The surface our binder covers is made mostly of two helical stretches and the loops beside them. One stretch offers a nonpolar patch of proline, valine, alanine and tyrosine, with an aspartate at its edge. The other mixes small and polar side chains with lysines, then runs out into a loop. The target is a SnoaL-like domain-containing protein from sordariomyceta.

Here is the target's sequence: MSSSPYPTKARIREIFAHLAVGDPVAFYAHVADDVDWTIMGSHALSGRYTDKATLTSKATSRTGGLFEGPVKMRIVDVIGGEVEEWAVVEMALDGICKNGLVYNNTYSWSTRWQNGKIVQVRAYLDGLILNRALAENEDKS

We start from a minibinder of 63 residues, which meets this surface with three strands and a helix: SDDKIEFNPFNSLYDKNGRLYKVYVVDDNGKVYFLVVYKKDGKYYYQEADFDKLYKIVKEILS

Computed backbone of the complex, before any changes:
């Protein structure tokens, strides 16, 4: 019976379920400290981050700041994985920003896996609604 | 130079009793940690954490 060093689709869904229930801390436990995470596009959050702490402080926290409650990213599909190191996780955020703006965004994250952890991400999303949501709802520090 | 402490929202969550916790990611001149904040009886309480400690705190809040 052959085995793969890469996670099954079921395992990937298990890990991403943490984001679906609004528990990013549990999700990030499965992300390598030195992850290579590129937020794709030309919007306000776009950029490349090569460590988990900087990613959270400079980028992903800004999405969390748009809402009063937890951010829940519903899993739409998991494509690939199992016999290969890359898997695409498609998600949707069906949210309402602090100011009442309907924030229905869609995400496609190309994820690369080693030793059961995410080591690389190319994260695609709708930058148009994101830029508007940031402009209208982001607290400045 | 940027000799300051930055606070950015990271997550918001409710415990089973409806108490709101706000989690901030703090960047103190490149030192990154988390601050978990809640309000009780008109006063604010906070707790600092790295990722491992934050995982434990959040698990307790959601239990």
């Amino acid at each position: 019976m052959s085995s793969s060093p890469y996670p099954t689709k079921a395992r990937i869904r298990e890990i991403f379920a943490h984001l679906a229930v609004g528990d990013p801390v549990a999700f990030y436990a499965h992300v390598a400290d030195d992850v290579d995470w590129t937020i794709m596009g030309s919007h306000a959050l776009s950029g490349r981050y090569t460590d988990k702490a900087t990613l959270t402080s400079k980028a992903t926290s800004r999405t969390g700041g748009l809402f009063e409650g937890p951010v829940k990213m519903r899993i739409v599909d998991v494509i690939g994985g199992e016999v290969e190191e890359w898997a695409v996780v498609e998600m949707a955020l069906d949210g309402i920003c602090k100011n009442g703006l309907v924030y229905n965004n869609t995400y496609s994250w190309s994820t690369r896996w080693q030793n059961g952890k995410i080591v690389q991400v190319r994260a695609y999303l709708d930058g148009l609604i994101l830029n508007r949501a940031l402009a209208e709802n982001e607290d400045k520090s | 130079s940027d000799d300051k402490i930055e606070f950015n929202p990271f997550n918001s969550l409710y415990d089973k009793n409806g108490r709101l916790y706000k989690v901030y990611v703090v960047d103190d001149n490149g030192k990154v940690y988390f601050l978990v904040v809640y309000k009780k009886d008109g006063k604010y309480y906070y707790q600092e954490a790295d990722f491992d400690k934050l995982y434990k705190i959040v698990k307790e809040i959601l239990s």

All the structures we will discuss, and all the changes in binding, come from computation rather than measurement. Each round makes its substitutions in the best binder so far, which we will call the working design.

## Round 1: V32I

Consider V32I, on the binder's third strand. Relative to the starting design, predicted affinity is essentially neither raised nor lowered. Val32 rests against the target's Ala53 and Ser57. Isoleucine, one carbon larger, keeps both and also reaches the target's Thr54, but the extra contact brings no clear benefit, so we keep the starting design.

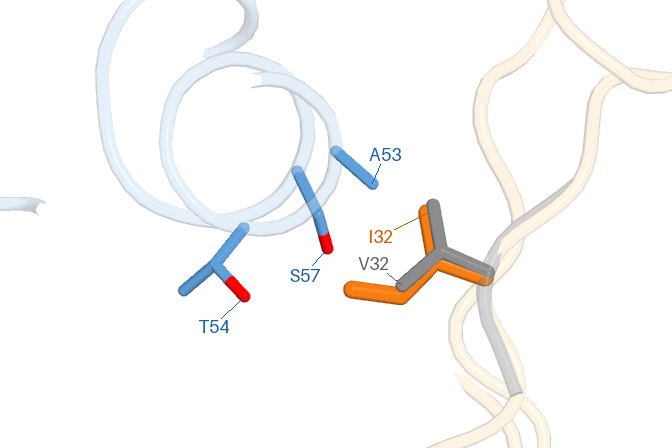
V32I beside the target's Ala53, Thr54 and Ser57, with the old side chain in gray, the new one in orange and target residues in blue. In every panel, a dashed line is a polar contact in that particular model; the description keeps to bonds found in a majority of the models.

## Round 2: N11Q

On the first strand, N11Q is predicted to strengthen binding greatly. The binder's Asn11 simply lies against the target's Pro24. Glutamine keeps that contact and adds hydrogen bonds to the target's Asp23 and to the backbone of its Val25. Both side chains end in an amide, so the likely explanation is reach: one more methylene brings the same chemistry within range of its partners. This becomes the working design.

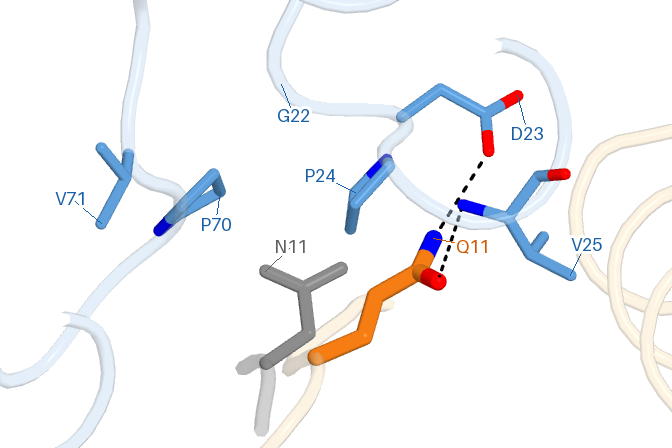
N11Q with the target's Asp23, Pro24 and Val25 among the surrounding residues.

## Round 3: F34Y and Y55V

The effect of F34Y with Y55V, judged against the working design, is a reduction in predicted binding. On the binder's third strand, residue 34 only grazes the target's Thr56, with or without the hydroxyl. On the binder's helix, Tyr55 covers the target's Val25 and Ala26, whereas the smaller valine reaches only Val25.

Elsewhere some packing is gained and some lost, and the binder's Glu6 gives up its salt bridge to the target's Lys58. Thinner coverage and the missing charge pair may both matter, but we cannot divide the blame between the substitutions. Neither is kept.

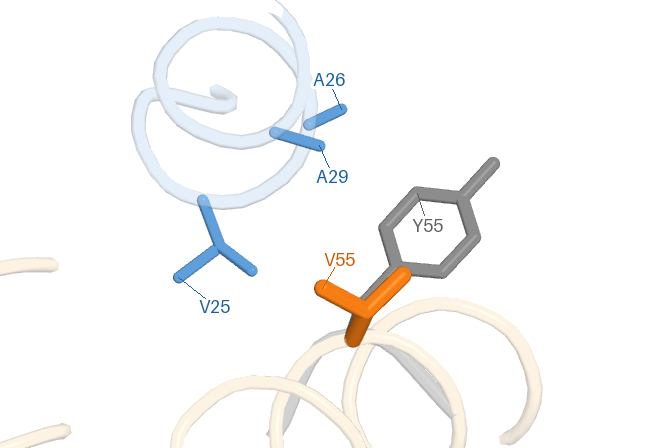
Y55V beside the target's Val25, Ala26 and Ala29.

## Round 4: S12Y

Under S12Y, computed affinity goes down sharply. Ser12, on the binder's first strand, brushes Glu68 and Pro70 in the target's loop. With tyrosine there, the binder cannot be placed reliably on the target, so we have no new contacts to read. Perhaps a spot that suits serine has no room for an aromatic ring. Serine stays.

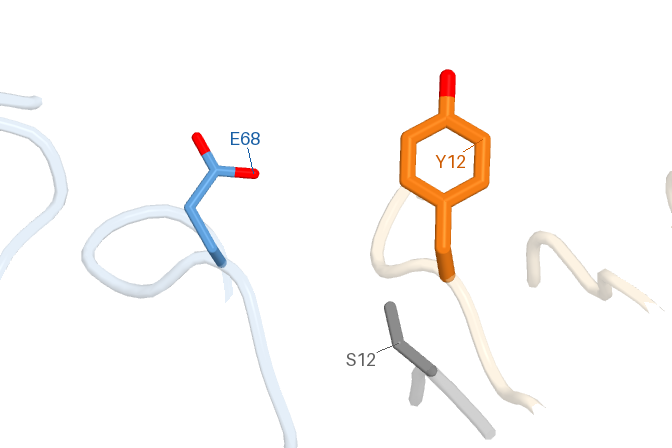
S12Y laid onto the working design's pose, near the target's Glu68.

## Round 5: P9V and V32I

The variant with P9V and V32I is a keeper, predicted to bind the target better. On the binder's first strand, Pro9 touches the target's Gly65, while valine covers Gly64 as well. Ile32 meets the target's Ala53 and Ser57, just as Val32 does. The binder's Ser12 and Tyr14 also settle against the target's Gly69 and Pro70, respectively, although the losses include a hydrogen bond from the binder's Asp27 to the target's Ser57.

Valine suits a strand better than proline does, and may help this one lie against the exposed glycine backbone. The neutral result of V32I in round 1 points toward P9V, but that was a different background, and P9V is not tested alone. We carry both forward.

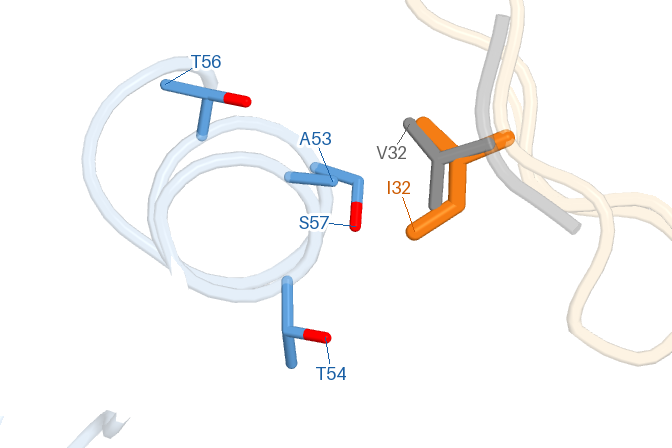
V32I with the target's Ala53, Thr54, Thr56 and Ser57.

## Round 6: L62Y

Consider L62Y, near the end of the binder's helix. Relative to the new working design, expected affinity is much lower. Leu62 makes only glancing contact with the target's Asp23, yet the tyrosine variant has no trustworthy bound arrangement. So faint a contact does not explain so large a loss. We keep leucine.

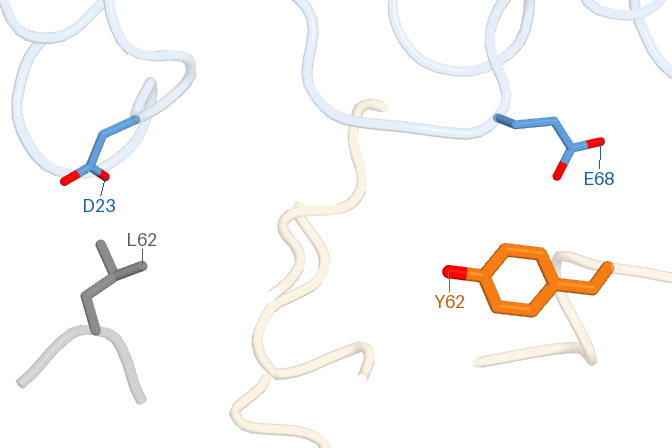
L62Y laid onto the working design's pose, near the target's Asp23 and Glu68.

## Round 7: S12Y

Back on the first strand, S12Y, now alongside Val9 and Ile32, is predicted to weaken binding severely. The binder's Ser12 by this point sits against the target's Gly69, and tyrosine again leaves the binder without a dependable placement. Seeing this in two backgrounds supports the idea that the target's loop needs a small neighbor here. The working design is unchanged.

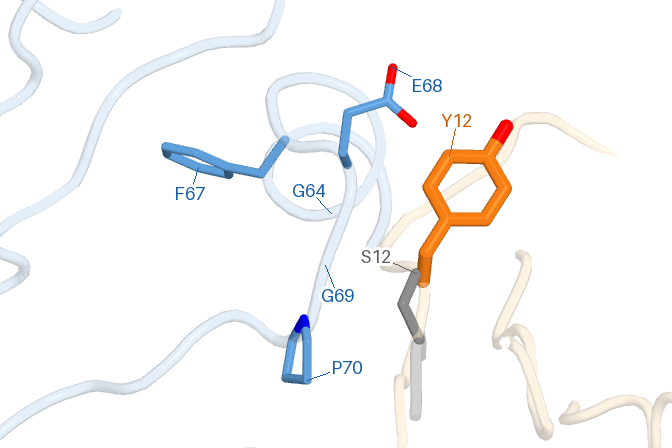
S12Y laid onto the working design's pose, with the target's Gly64, Phe67, Glu68, Gly69 and Pro70.

## Round 8: N8F and Y14W

The modelled effect of N8F with Y14W, both on the first strand, is a large reduction in binding. The binder's Asn8 makes a hydrogen bond to the backbone of the target's Ser57 and leans on its Ser61, while the binder's Tyr14 lies against the target's Pro70. The variant yields no convincing complex. Phenylalanine cannot make that hydrogen bond, and tryptophan may be too bulky for its site, so either could be responsible. We take neither.

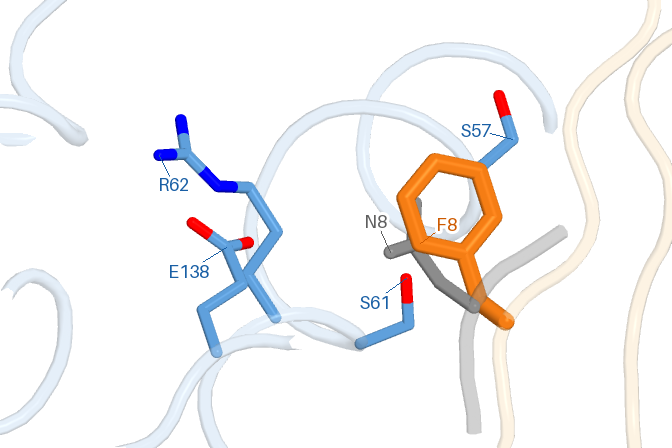
N8F laid onto the working design's pose, with the target's Ser57, Ser61, Arg62 and Glu138.

## Round 9: K22R and I32V

Under K22R and I32V together, predicted affinity falls steeply. Lys22, on the binder's second strand, donates a hydrogen bond to the backbone of the target's Glu68, and the binder's Ile32 covers the target's Ala53 and Ser57. How the variant would sit is uncertain. Arginine keeps the charge, but its broad, flat tip may not fit where lysine's amine does. Since valine at position 32 is tolerated in earlier designs, K22R is the likelier cause, though it is not isolated. Both are discarded.

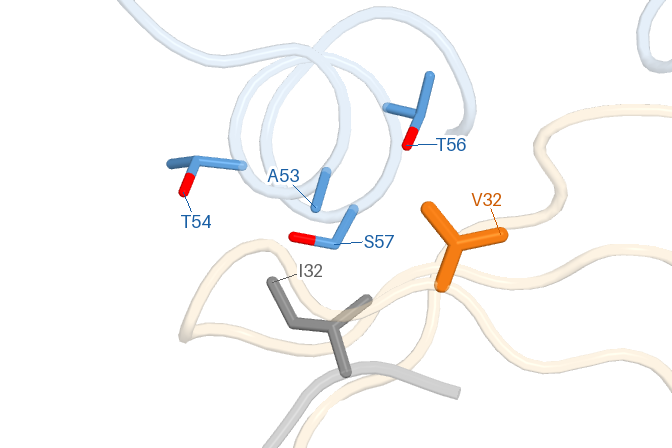
I32V laid onto the working design's pose, with the target's Ala53, Thr54, Thr56 and Ser57.

## Round 10: D2L and D50T

The variant with D2L and D50T is one to drop, computed to bind far worse. Both positions lie in binder loops, and neither holds a lasting contact with the target before or after. What does disappear is the hydrogen bond from the binder's Gln11 to the backbone of the target's Val25. Removing these negative charges may act indirectly, but the contacts do not tell us how.

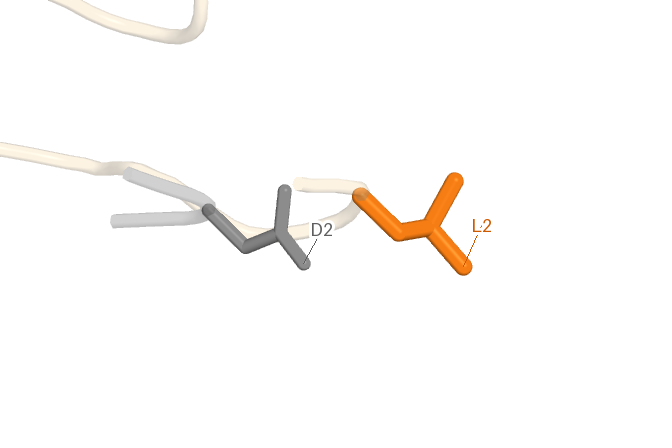
D2L with the old binder laid onto the new pose, and no target residue close enough to be drawn.

## Round 11: F34Y

Now consider F34Y by itself. Relative to the working design, predicted affinity is greatly lowered. The binder's Phe34 has no persistent contact with the target, and yet adding a hydroxyl leaves no reliable model of the complex. The contacts offer no explanation, though the polar group might disturb the binder's own packing. This suggests that F34Y contributes to the loss in round 3, and phenylalanine stays.

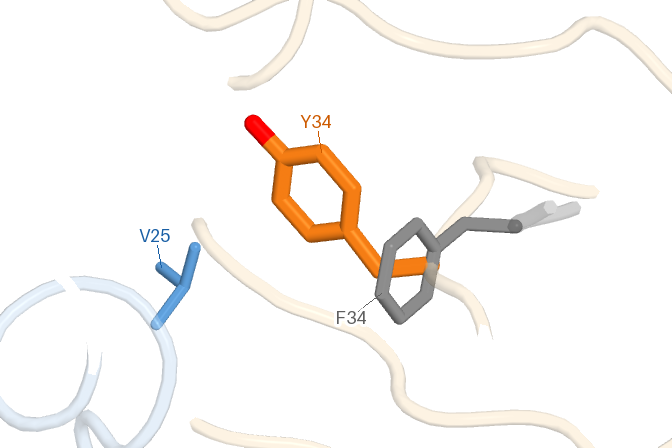
F34Y laid onto the working design's pose, near the target's Val25.

## Round 12: F51E

In the binder's helix, F51E is expected to weaken binding drastically. Phe51 lies across the target's Val25, Tyr28 and Ala29, in the nonpolar patch. With glutamate, no clear binding position emerges. We have removed a broad hydrophobic face and introduced a charge that is costly to take out of water, which plausibly accounts for the result. We leave Phe51 in place.

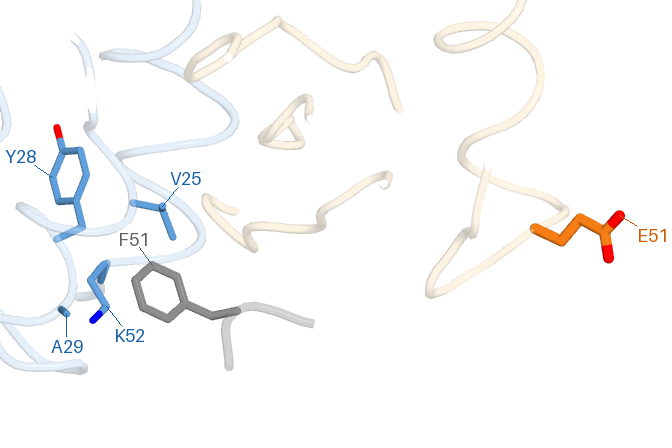
F51E laid onto the working design's pose, with the target's Val25, Tyr28, Ala29 and Lys52.

## Round 13: V25A

Judged against the working design, the effect of V25A is a steep reduction in computed binding. This is the binder's own Val25, on its second strand, where it presses against the target's Ser57. The alanine variant cannot be positioned with any assurance. Alanine fills less space and favors strands less than valine, so it may undermine both the contact and the sheet behind it. Valine is retained.

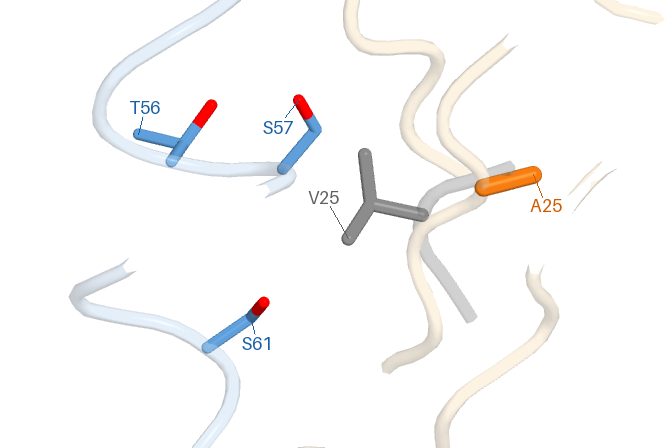
The binder's V25A laid onto the working design's pose, with the target's Thr56, Ser57 and Ser61.

## Round 14: F10L

Under F10L, modelled affinity goes down. From the binder's first strand, Phe10 spans both helical stretches of the target, touching Pro24, Val25 and Tyr28 on one and Thr56 on the other. Leucine holds on to Thr56 alone. Being hydrophobic is apparently not enough, and bridging this gap seems to take the breadth of the ring. We stay with phenylalanine.

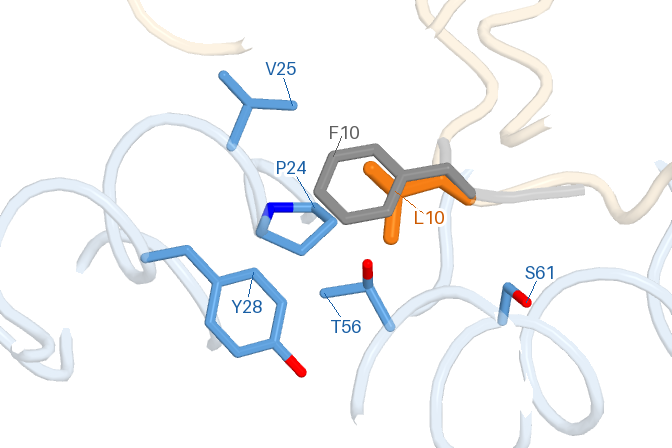
F10L among the target's Pro24, Val25, Tyr28, Thr56 and Ser61.

## Round 15: Y14E

The Y14E variant is set aside, with much poorer predicted binding. Tyr14, on the binder's first strand, rests on the target's Pro70, whereas glutamate finds no stable partner on the target. Aromatic faces pair well with proline rings, and a flexible, charged side chain is probably a poor replacement for that surface.

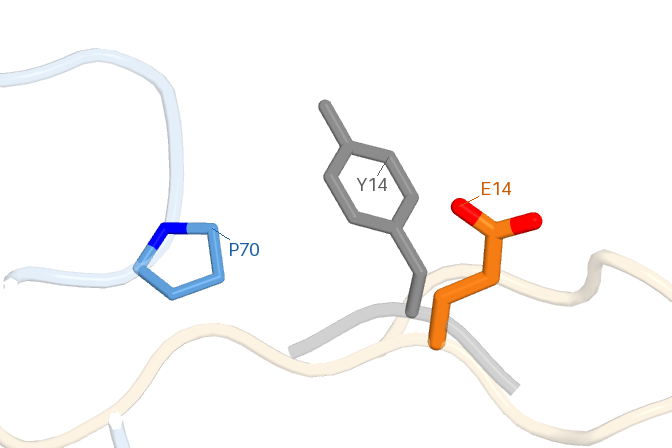
Y14E beside the target's Pro70.

## Round 16: L62K

Consider L62K. Relative to the working design, computed affinity is lowered a great deal. Where the binder's Leu62 hardly reaches the target's Asp23, lysine lies against it and forms a salt bridge. But farther along the binder's helix, Phe51 loses the target's Val25 and Ala29 and picks up its Lys52. A salt bridge at the rim may be poor compensation for that nonpolar packing. With tyrosine also faring badly here, we might infer that leucine helps seat the helix, and it stays.

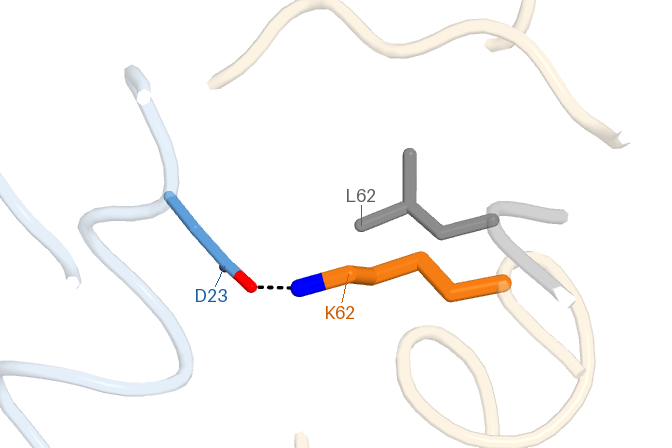
L62K beside the target's Asp23.

## Round 17: F10L and V25A

On the binder's first and second strands, F10L and V25A together are predicted to weaken binding greatly. The binder's Phe10 normally links the target's nonpolar patch to Thr56, and the binder's Val25 meets the target's neighboring Ser57. With both trimmed, no credible bound structure remains. Each substitution is unfavorable alone, and there is no sign that one makes up for the other. Neither is adopted.

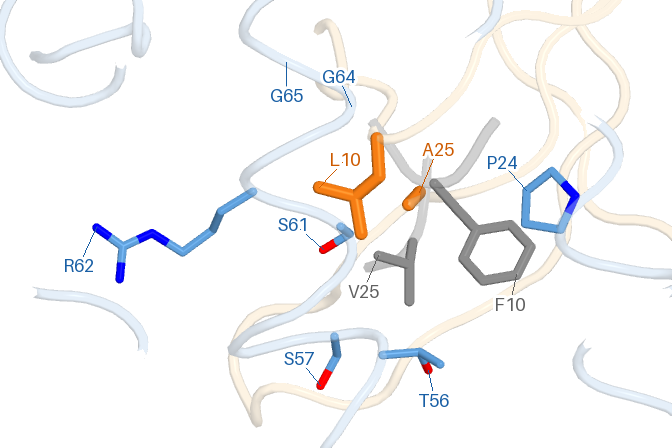
F10L and V25A laid onto the working design's pose, with target residues including Pro24, Thr56, Ser57 and Ser61.

## What this target wants

The best design overall is the one from round 5, carrying P9V, N11Q and V32I. It is predicted to bind far better than the start, and its interface is modelled with confidence.

Here is its sequence: SDDKIEFNVFQSLYDKNGRLYKVYVVDDNGKIYFLVVYKKDGKYYYQEADFDKLYKIVKEILS

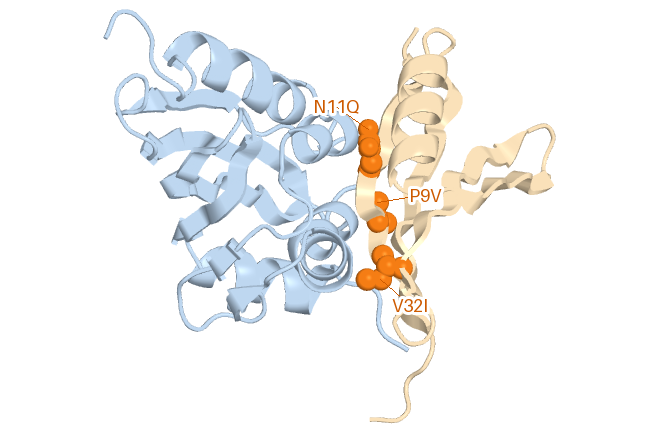
The whole final complex, with the target in pale blue, the binder in pale orange and the side chains that differ from the start as orange spheres.

The predictions favor a binder that covers the target's nonpolar patch, around Val25 and Tyr28, with aromatic rings at binder positions 10 and 51, supported by the binder's Leu54, Tyr55 and Val58. At the edge of that patch they favor glutamine at position 11, long enough to hydrogen-bond with the target's Asp23 and Val25 backbone. That is the clearest predicted gain from a single substitution.

Along the target's other helical stretch, the favored design places branched hydrophobic residues at binder positions 9, 25 and 32. Its Asn8 bonds to the target's backbone, and its Glu6 and Asp27 pair with the target's Lys58. Facing the target's loop from Glu68 to Pro70, it has a small residue at 12, an aromatic at 14 and lysine at 22.

The predictions argue against shrinking the binder's Phe10 or Val25, putting bulk at 12, or swapping the rings at 14 and 51 for acids. They also favor leaving Phe34, Leu62 and the pair of Asp2 and Asp50 alone, even though these binder residues have little or no contact with the target. And they give us reason to avoid a new salt bridge at the rim when it comes with less coverage of the nonpolar patch.